Student: One lysine in a loop of this DUF4864 domain-containing protein from Alphaproteobacteria meets three antibody residues at once. What surrounds it?

The target is: MQKINSFLKYSLIILFLSFKVEASVLSDKDEGDIINVVKLQLEAFQQDDFETAYSFASPIIKQIFKNADEFKRMVKSGYQAVYRPKSVNFGPVELIDGVPVLIVYLVDPDGIFVTATYTMQKQDNGEWLINGCILNKAVSDEI

The starting Fv is: VH: DVQLQQSGAELVRPGASVKLSCKASGYSFTELIVHWVKQTPVHGLEWIGAILVYVPLAAYSQKFKGKATKTADKSSSTAYMELRSLTSEDSAVYYCTIPARRSNVLAYWGQGTLVTVSS VL: DIVMTQSPKSMSMSVGERVTLSCKASENVDNKLSWYQQKPEQSPKLLIYGASTRHTGVPDRFTGSGSATDFTLTLSSVQAEDLADYYCGQNLKNPETFGAGTKLELK

Backbone model:
């Protein structure tokens, strides 16, 4: 009776742990690699190296922006805070709805605080690429 | 198995706006890119742009910047296109189309939405 | 923008005849060339992609060929159901662009 109950108890714990592992767990290496990819793309923008910056975009981003010149035009027209930030502070890597996300705190060329939320995608070869970036600017306030 | 259902025909006045919809089914939500194509007898088929629904992120033909705005509702796999400041030049059939998986080949087409702008 | 030029504008054929349609790009589009069929009151239907690859369900009487700037669509034996407008389109660069089409009619 007790041996059977102990076995069932351990079996439930093992099944529960296996289920949690399948729900996407980021390693310390994954977090470092994610930060490095975004850092390298930000550095590439500083050098106007759009071929390198484009190389960090995921395959689905490359489907819609089919070359580095199209990518450059999109970045320069809509992403000034990541193109020419006055400051860059890397925040946490998190799982949001099972998706790896890097938060970056920026100051844009006009001195506005901007939060960049980078959606990250791990490739089959283990490489991390940028699958999206949403910018949220501080709303006008009276300060 | 892939199906695209577009919203019904529109009869609108000059200066108004119209919002067209395209609902996709049988396609991977995270890979869904919806393209919009205008067709007229005069200009034939014209690519307006595309939207990656999941992000979202949009690309536009330079000709249609300011005329067309693309949005998406990822919870319903629906892409939208709003046409603003309508003129008779905007009278057309508008198609949504999505590429074959992992390609830029426009394999699946909606039934089209007729937009008529009349004074 | 890449200009796609189709010829002829229209063509009248009898059932069973061989038809060749031309599409020329103003710039090299590699093999990023598709052919579409559009029947009256219908949406475009993909026939050929990658210049020469038939889409699923397309009869083998449709053959695409060419590369870079010069492309052809060949129907080896025209059937009555092949009456339609035929368009080429490139997807190498945005904006994607299409030819003006070739109308295929029966005599």
């Amino acid at each position: 009776m007790q041996k059977i109950n102990s076995f069932l108890k351990y079996s439930l714990i093992i099944l529960f742990l296996s289920f949690k592992v399948e729900a996407s767990v980021l390693s310390d290496k994954d977090e470092g690699d994610i930060i490095n990819v975004v850092k390298l793309q930000l550095e590439a923008f500083q050098q106007d190296d759009f071929e390198t910056a484009y190389s960090f975009a995921s395959p689905i981003i490359k489907q819609i922006f089919k070359n580095a010149d199209e990518f450059k035009r999109m970045v320069k027209s809509g992403y000034q805070a990541v193109y020419r930030p006055k400051s860059v502070n890397f925040g946490p890597v998190e799982l949001i709805d099972g998706v790896p996300v890097l938060i970056v705190y920026l100051v844009d060329p006009d001195g506005i605080f901007v939060t960049a939320t980078y959606t990250m995608q791990k490739q089959d070869n283990g490489e991390w690429l940028i699958n999206g970036c949403i910018l949220n600017k501080a709303v006008s306030d009276e300060i | 198995d892939v199906q695209l259902q577009q919203s019904g025909a529109e009869l609108v006045r000059p200066g108004a706006s119209v919002k067209l919809s395209c609902k996709a089914s049988g396609y991977s939500f995270t890979e869904l890119i919806v393209h919009w194509v205008k067709q007229t007898p005069v200009h034939g088929l014209e690519w307006i742009g595309a939207i990656l629904v999941y992000v979202p992120l949009a690309a536009y033909s330079q000709k249609f910047k300011g005329k067309a705005t693309k949005t998406a509702d990822k919870s319903s796999s629906t892409a939208y296109m709003e046409l603003r400041s309508l003129t008779s030049e905007d009278s057309a059939v508008y198609y949504c189309t999505i590429p074959a998986r992992r390609s830029n080949v426009l394999a699946y087409w909606g039934q089209g939405t007729l937009v008529t702008v009349s004074s | 923008d890449i200009v796609m030029t189709q010829s002829p504008k229209s063509m009248s054929m009898s059932v069973g005849e061989r038809v060749t349609l031309s599409c020329k790009a103003s710039e090299n589009v590699d093999n990023k060339l598709s052919w579409y069929q559009q029947k009256p009151e219908q949406s475009p239907k993909l026939l050929i992609y990658g210049a020469s690859t038939r889409h699923t369900g397309v009869p083998d009487r449709f053959t695409g060929s060419g590369s870079a700037t010069d492309f052809t669509l060949t129907l080896s034996s025209v059937q009555a159901e092949d009456l339609a407008d035929y368009y080429c389109g490139q997807n190498l660069k945005n904006p994607e662009t299409f030819g003006a089409g070739t109308k295929l009619e029966l005599k």

Tutor: These structures and outcomes come from a prediction model, so real binding may differ. Numbering is sequential along each chain, and residues without VH or VL are the target's. That lysine, K66, hydrogen-bonds to VL N91 and VL N94 and forms a salt bridge with VL E96. Nearby, VH covers I60, Q63, I64, F65 and G132.

Student: How does VH V55->G + VH R102->L + VL K93->R + VL E96->R fare against the starting baseline?

Tutor: It is predicted to fare worse. The antibody docks differently: VH G55 leaves G132, VH L102 meets D141, and VL R93 pairs with D110. The K66 salt bridge is gone, and an arginine at VL 96 would plausibly repel that lysine.

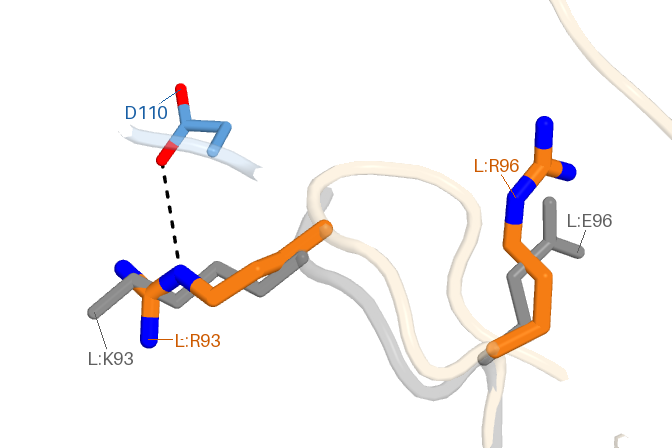
VL K93->R and VL E96->R are overlaid near D110, with old side chains gray, new ones orange and target residues blue. In every panel, a dashed line is a polar contact in that particular model; a bond that most other predictions lack is treated as absent in the text.

Student: Is VH E31->S + VH V55->A + VH L57->G + VL K93->F worse at binding?

Tutor: Yes, far worse in the prediction, with no reliable placement. Side chains that rest on I60, G132 and F65 all shrink, so lost packing is a likely cause.

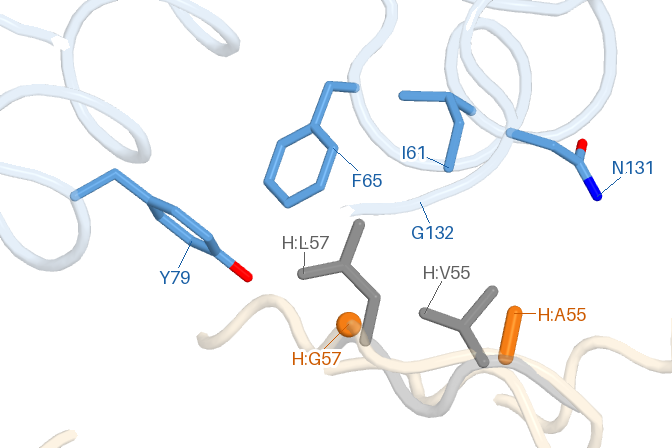
VH L57->G and VH V55->A are overlaid beside I61, F65, Y79 and G132.

Student: Would VH E31->L + VH L52->G + VH A58->P + VL N91->K leave binding unaffected?

Tutor: No, predicted binding drops sharply, and the docking is uncertain. Glycine cannot replace VH L52 against I60, and VL K91 would bring positive charge near K66. Either could contribute.

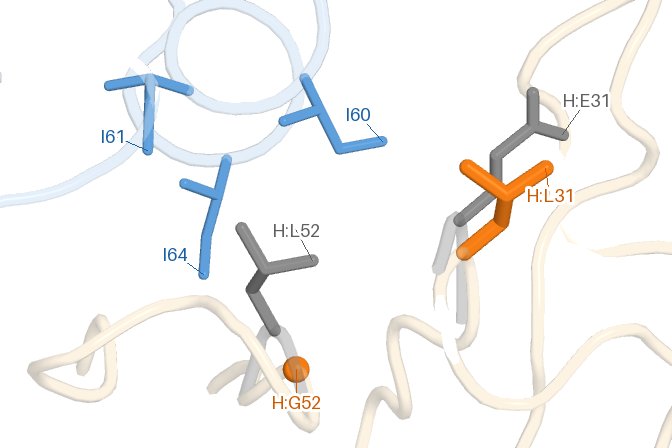
VH E31->L and VH L52->G are overlaid near I60, I61 and I64.

Student: Is the antibody a worse binder after VH L57->M + VH R102->G + VL N91->D?

Tutor: No, it is expected to bind better, and this mutant becomes the baseline. In CDR-H2, VH L57 packs against F65 alone, whereas the longer, flexible methionine also reaches M74, Y79 and G132. VL D91 keeps the backbone hydrogen bond to K66, and VH G102, replacing an arginine with no steady partner, just brushes Q63. The broader packing may explain the gain, but the three substitutions share the credit.

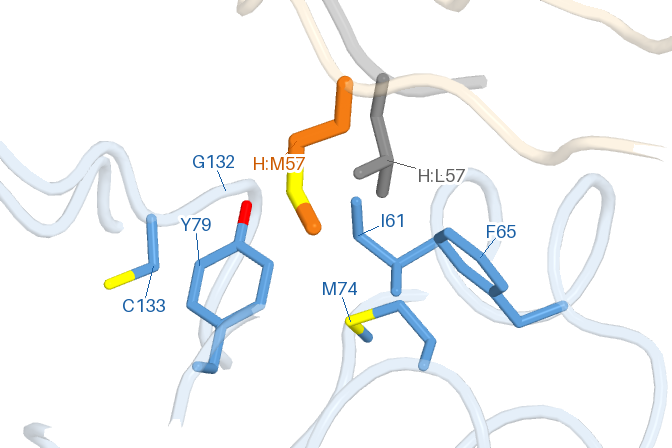
VH L57->M is shown among F65, M74, Y79 and G132.

Student: Would VH Y54->S + VH P56->E + VH M57->L bind less well than that baseline?

Tutor: Yes, much less well by the model, which settles on no dependable pose. VH Y54 and VH P56 only graze the target in the baseline. Giving up the methionine's reach while adding an acid near nonpolar I134 may be costly.

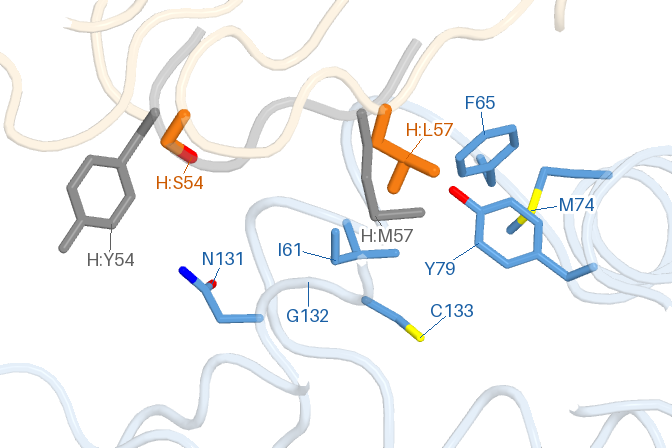
VH M57->L and VH Y54->S are shown near F65, M74, Y79 and N131.

Student: Does VH T30->V + VH M57->F + VL L92->G leave binding intact?

Tutor: No, it severely impairs predicted binding. The phenylalanine gains I61 and C133 but loses M74, and VH A59 comes off I64. VH 30 and VL 92 remain marginal contacts. These shifts hardly explain so large a drop, though glycine might loosen CDR-L3.

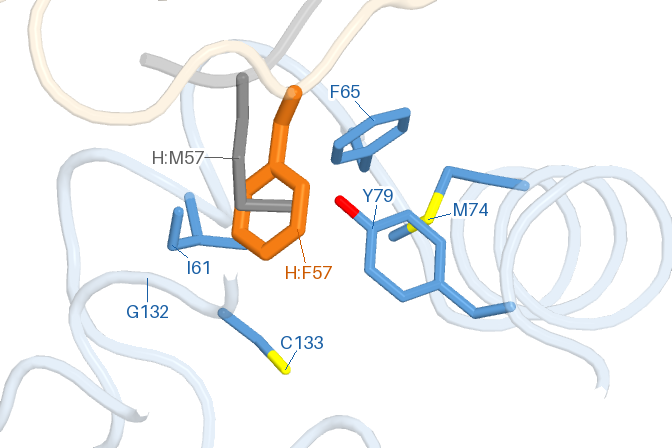
VH M57->F is shown among I61, F65, M74, Y79 and C133.

Student: How does VH P56->G + VH M57->L + VL D91->N + VL L92->D compare?

Tutor: It is predicted to fare far worse. Leucine holds F65, M74 and Y79 but misses G132, and VH G56 loses a light touch on I134. The VL residues keep their contacts with K66. Two of the baseline's substitutions are reversed, which may matter, but the contact changes look modest for this loss.

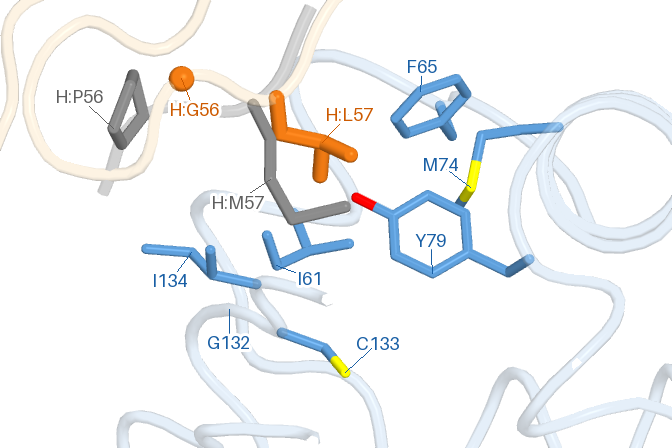
VH M57->L and VH P56->G are shown near F65, Y79, G132 and I134.

Student: Is VH Y54->S + VH P56->G + VH A58->V + VH R101->K worse at binding?

Tutor: No, the model rates it better, so it is the new baseline. VH S54 and VH G56 give up faint contacts, VH V58 skims F65 and M74, and VH 101 still has no steady partner. The gains appear elsewhere: VH I33 adds I64, and VH M57 trades M74 for I61 and C133. Perhaps a more flexible CDR-H2 lets the methionine settle against the hydrophobic surface.

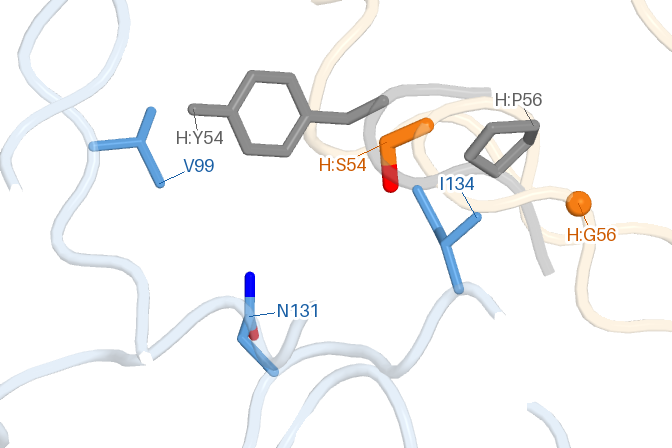
VH Y54->S and VH P56->G are shown beside V99, N131 and I134.

Student: Is it true that VH E31->Y + VH I51->V + VL N94->R would leave binding unaffected?

Tutor: No, expected binding falls steeply, with no trustworthy pose. Both VH positions are peripheral in the baseline, but VL N94 hydrogen-bonds to K66, E70 and the I64 backbone. A long, positive arginine probably cannot reproduce that compact network.

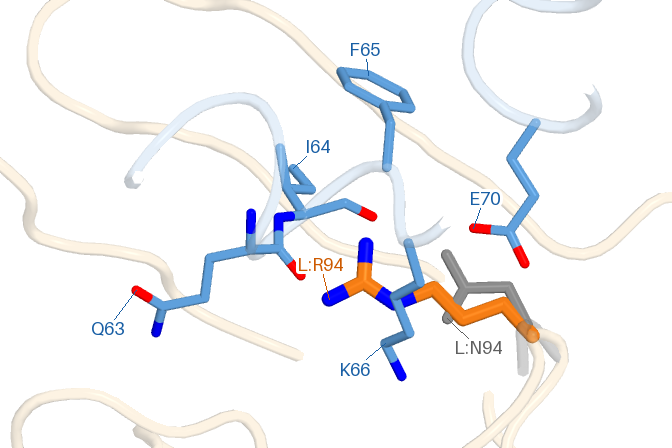
VL N94->R is overlaid beside I64, K66 and E70.

Student: Is it a worse binder after VH I51->V + VH M57->F + VL L92->V?

Tutor: No, it is predicted to bind about the same, so the baseline stays. Phenylalanine keeps all the methionine's partners and adds M74, while VH V55 slips off I134. Both new valines stay at the fringe. The ring can evidently fit, so its earlier poor showing probably depends on the accompanying substitutions or the surrounding loop.

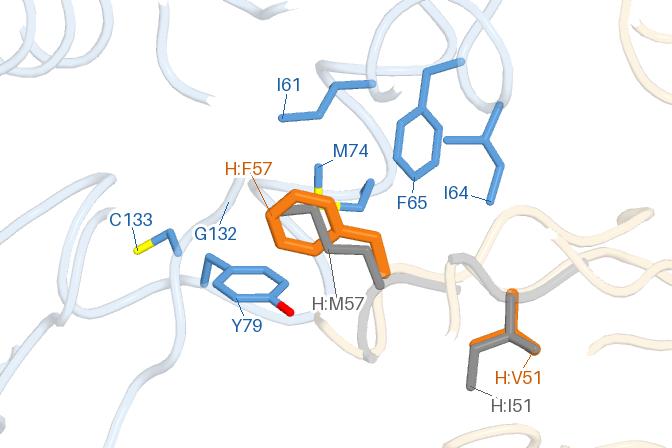
VH M57->F and VH I51->V are shown near I61, I64, F65, M74 and Y79.

Student: Would VH N104->H + VL L92->E + VL K93->Q bind less well?

Tutor: Yes, less well in the model. In CDR-H3, histidine keeps the asparagine's hydrogen bond to the Q63 backbone and its packing on Q63 and K66. The VL residues merely skirt the target, with VL 93 losing a faint touch on N67. The contacts offer no clear explanation.

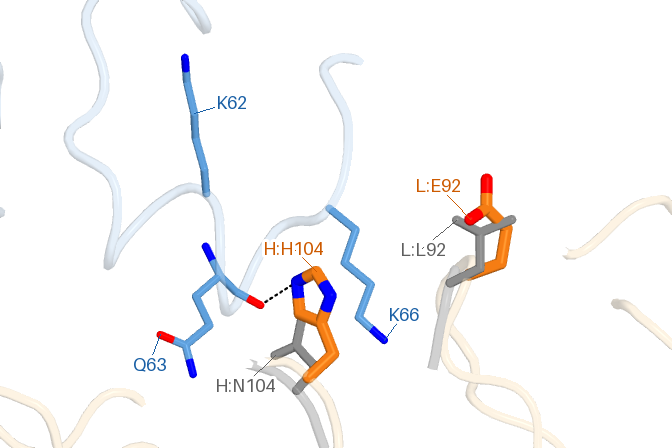
VH N104->H and VL L92->E are shown near K62, Q63 and K66.

Student: Does VH I33->R + VH L52->N + VH A100->G + VL N94->D leave binding intact?

Tutor: No, modelled binding is badly impaired, and the antibody moves to another surface. VH R33 and VH N52 lie against F113, VL D94 pairs with K86, and VH G100 has no steady contact. Polar replacements probably suit I60 and I64 poorly, and an aspartate at VL 94 could repel E70.

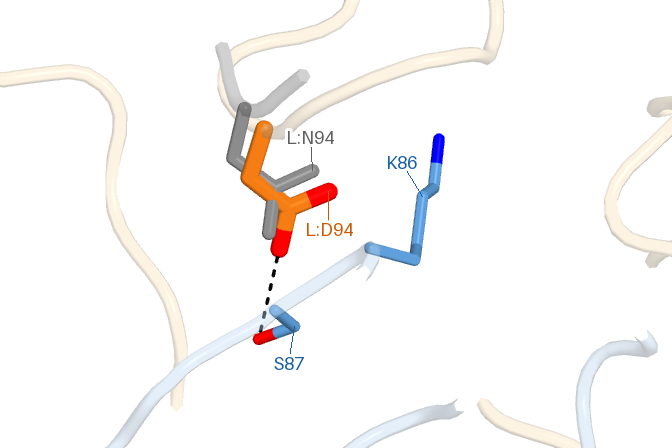
VL N94->D is overlaid beside K86 and S87.

Student: How does VH E31->L + VH S103->Q + VH N104->V + VL N94->K fare?

Tutor: Far worse, according to the prediction, and its placement is unreliable. In the baseline, VH S103 and VH N104 both hydrogen-bond with Q63. Valine has no polar side chain to offer there, and lysine at VL 94 would put like charge beside K66, so both polar anchors may suffer.

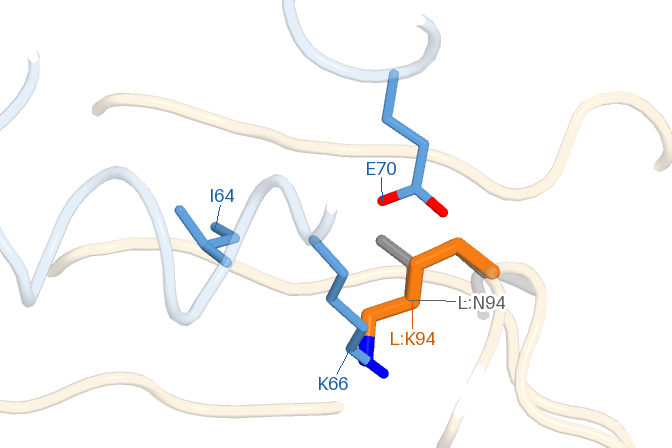
VL N94->K is overlaid beside I64, K66 and E70.

Student: Is VH I33->T + VH V58->A + VL E96->K worse at binding?

Tutor: Yes, it is computed to be far worse. The pose changes, with VH T33 leaving I60, Q63 and I64 for F113, which VH A58 also grazes. VL K96 finds no steady partner. As with arginine there, reversing the charge facing K66 is a plausible cause, alongside the smaller side chain at VH 33.

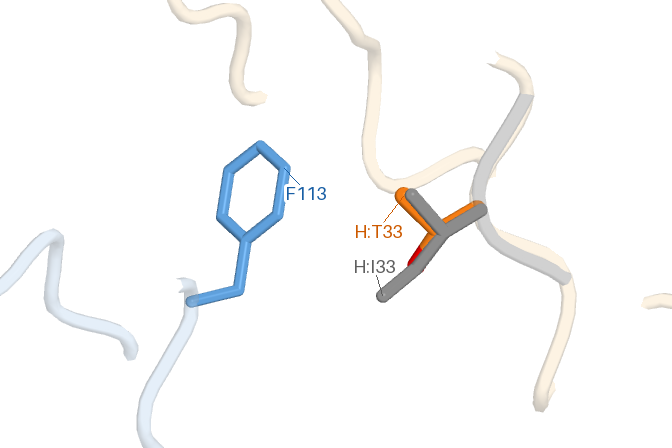
VH I33->T is overlaid beside F113.

Student: Which design is best overall?

Tutor: The one carrying VH L57->M + VH R102->G + VL N91->D together with VH Y54->S + VH P56->G + VH A58->V + VH R101->K. It has a confidently modelled interface and is predicted to bind far better than the start.

Its sequence is: VH: DVQLQQSGAELVRPGASVKLSCKASGYSFTELIVHWVKQTPVHGLEWIGAILVSVGMVAYSQKFKGKATKTADKSSSTAYMELRSLTSEDSAVYYCTIPAKGSNVLAYWGQGTLVTVSS VL: DIVMTQSPKSMSMSVGERVTLSCKASENVDNKLSWYQQKPEQSPKLLIYGASTRHTGVPDRFTGSGSATDFTLTLSSVQAEDLADYYCGQDLKNPETFGAGTKLELK

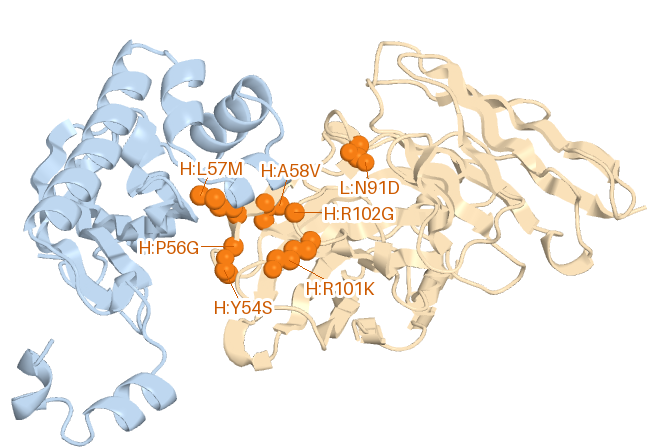
The final complex shows the target in pale blue, the binder in pale orange and side chains that differ from the start as orange spheres.

Student: So what does this target want from a binder?

Tutor: The predictions favor hydrophobic cover next to a precise polar grip. VH I33, VH A50, VH L52 and VH A59 cover the patch formed by I60, I64 and F65, and VH V55 rests on G132 and I134. VH 57 suits methionine, or in some settings phenylalanine, reaching I61, F65, Y79, G132 and C133, with small residues tolerated at VH 54 and VH 56. The grip uses an acid at VL 96 for K66, asparagine at VL 94 between K66 and E70, the backbone of VL D91, and VH S103 and VH N104 at Q63.

Since substitutions always come in groups, individual roles remain inferences. Still, the predictions argue against positive charge facing K66, either charge at VL 94, and shrinking the hydrophobic contacts or making them polar.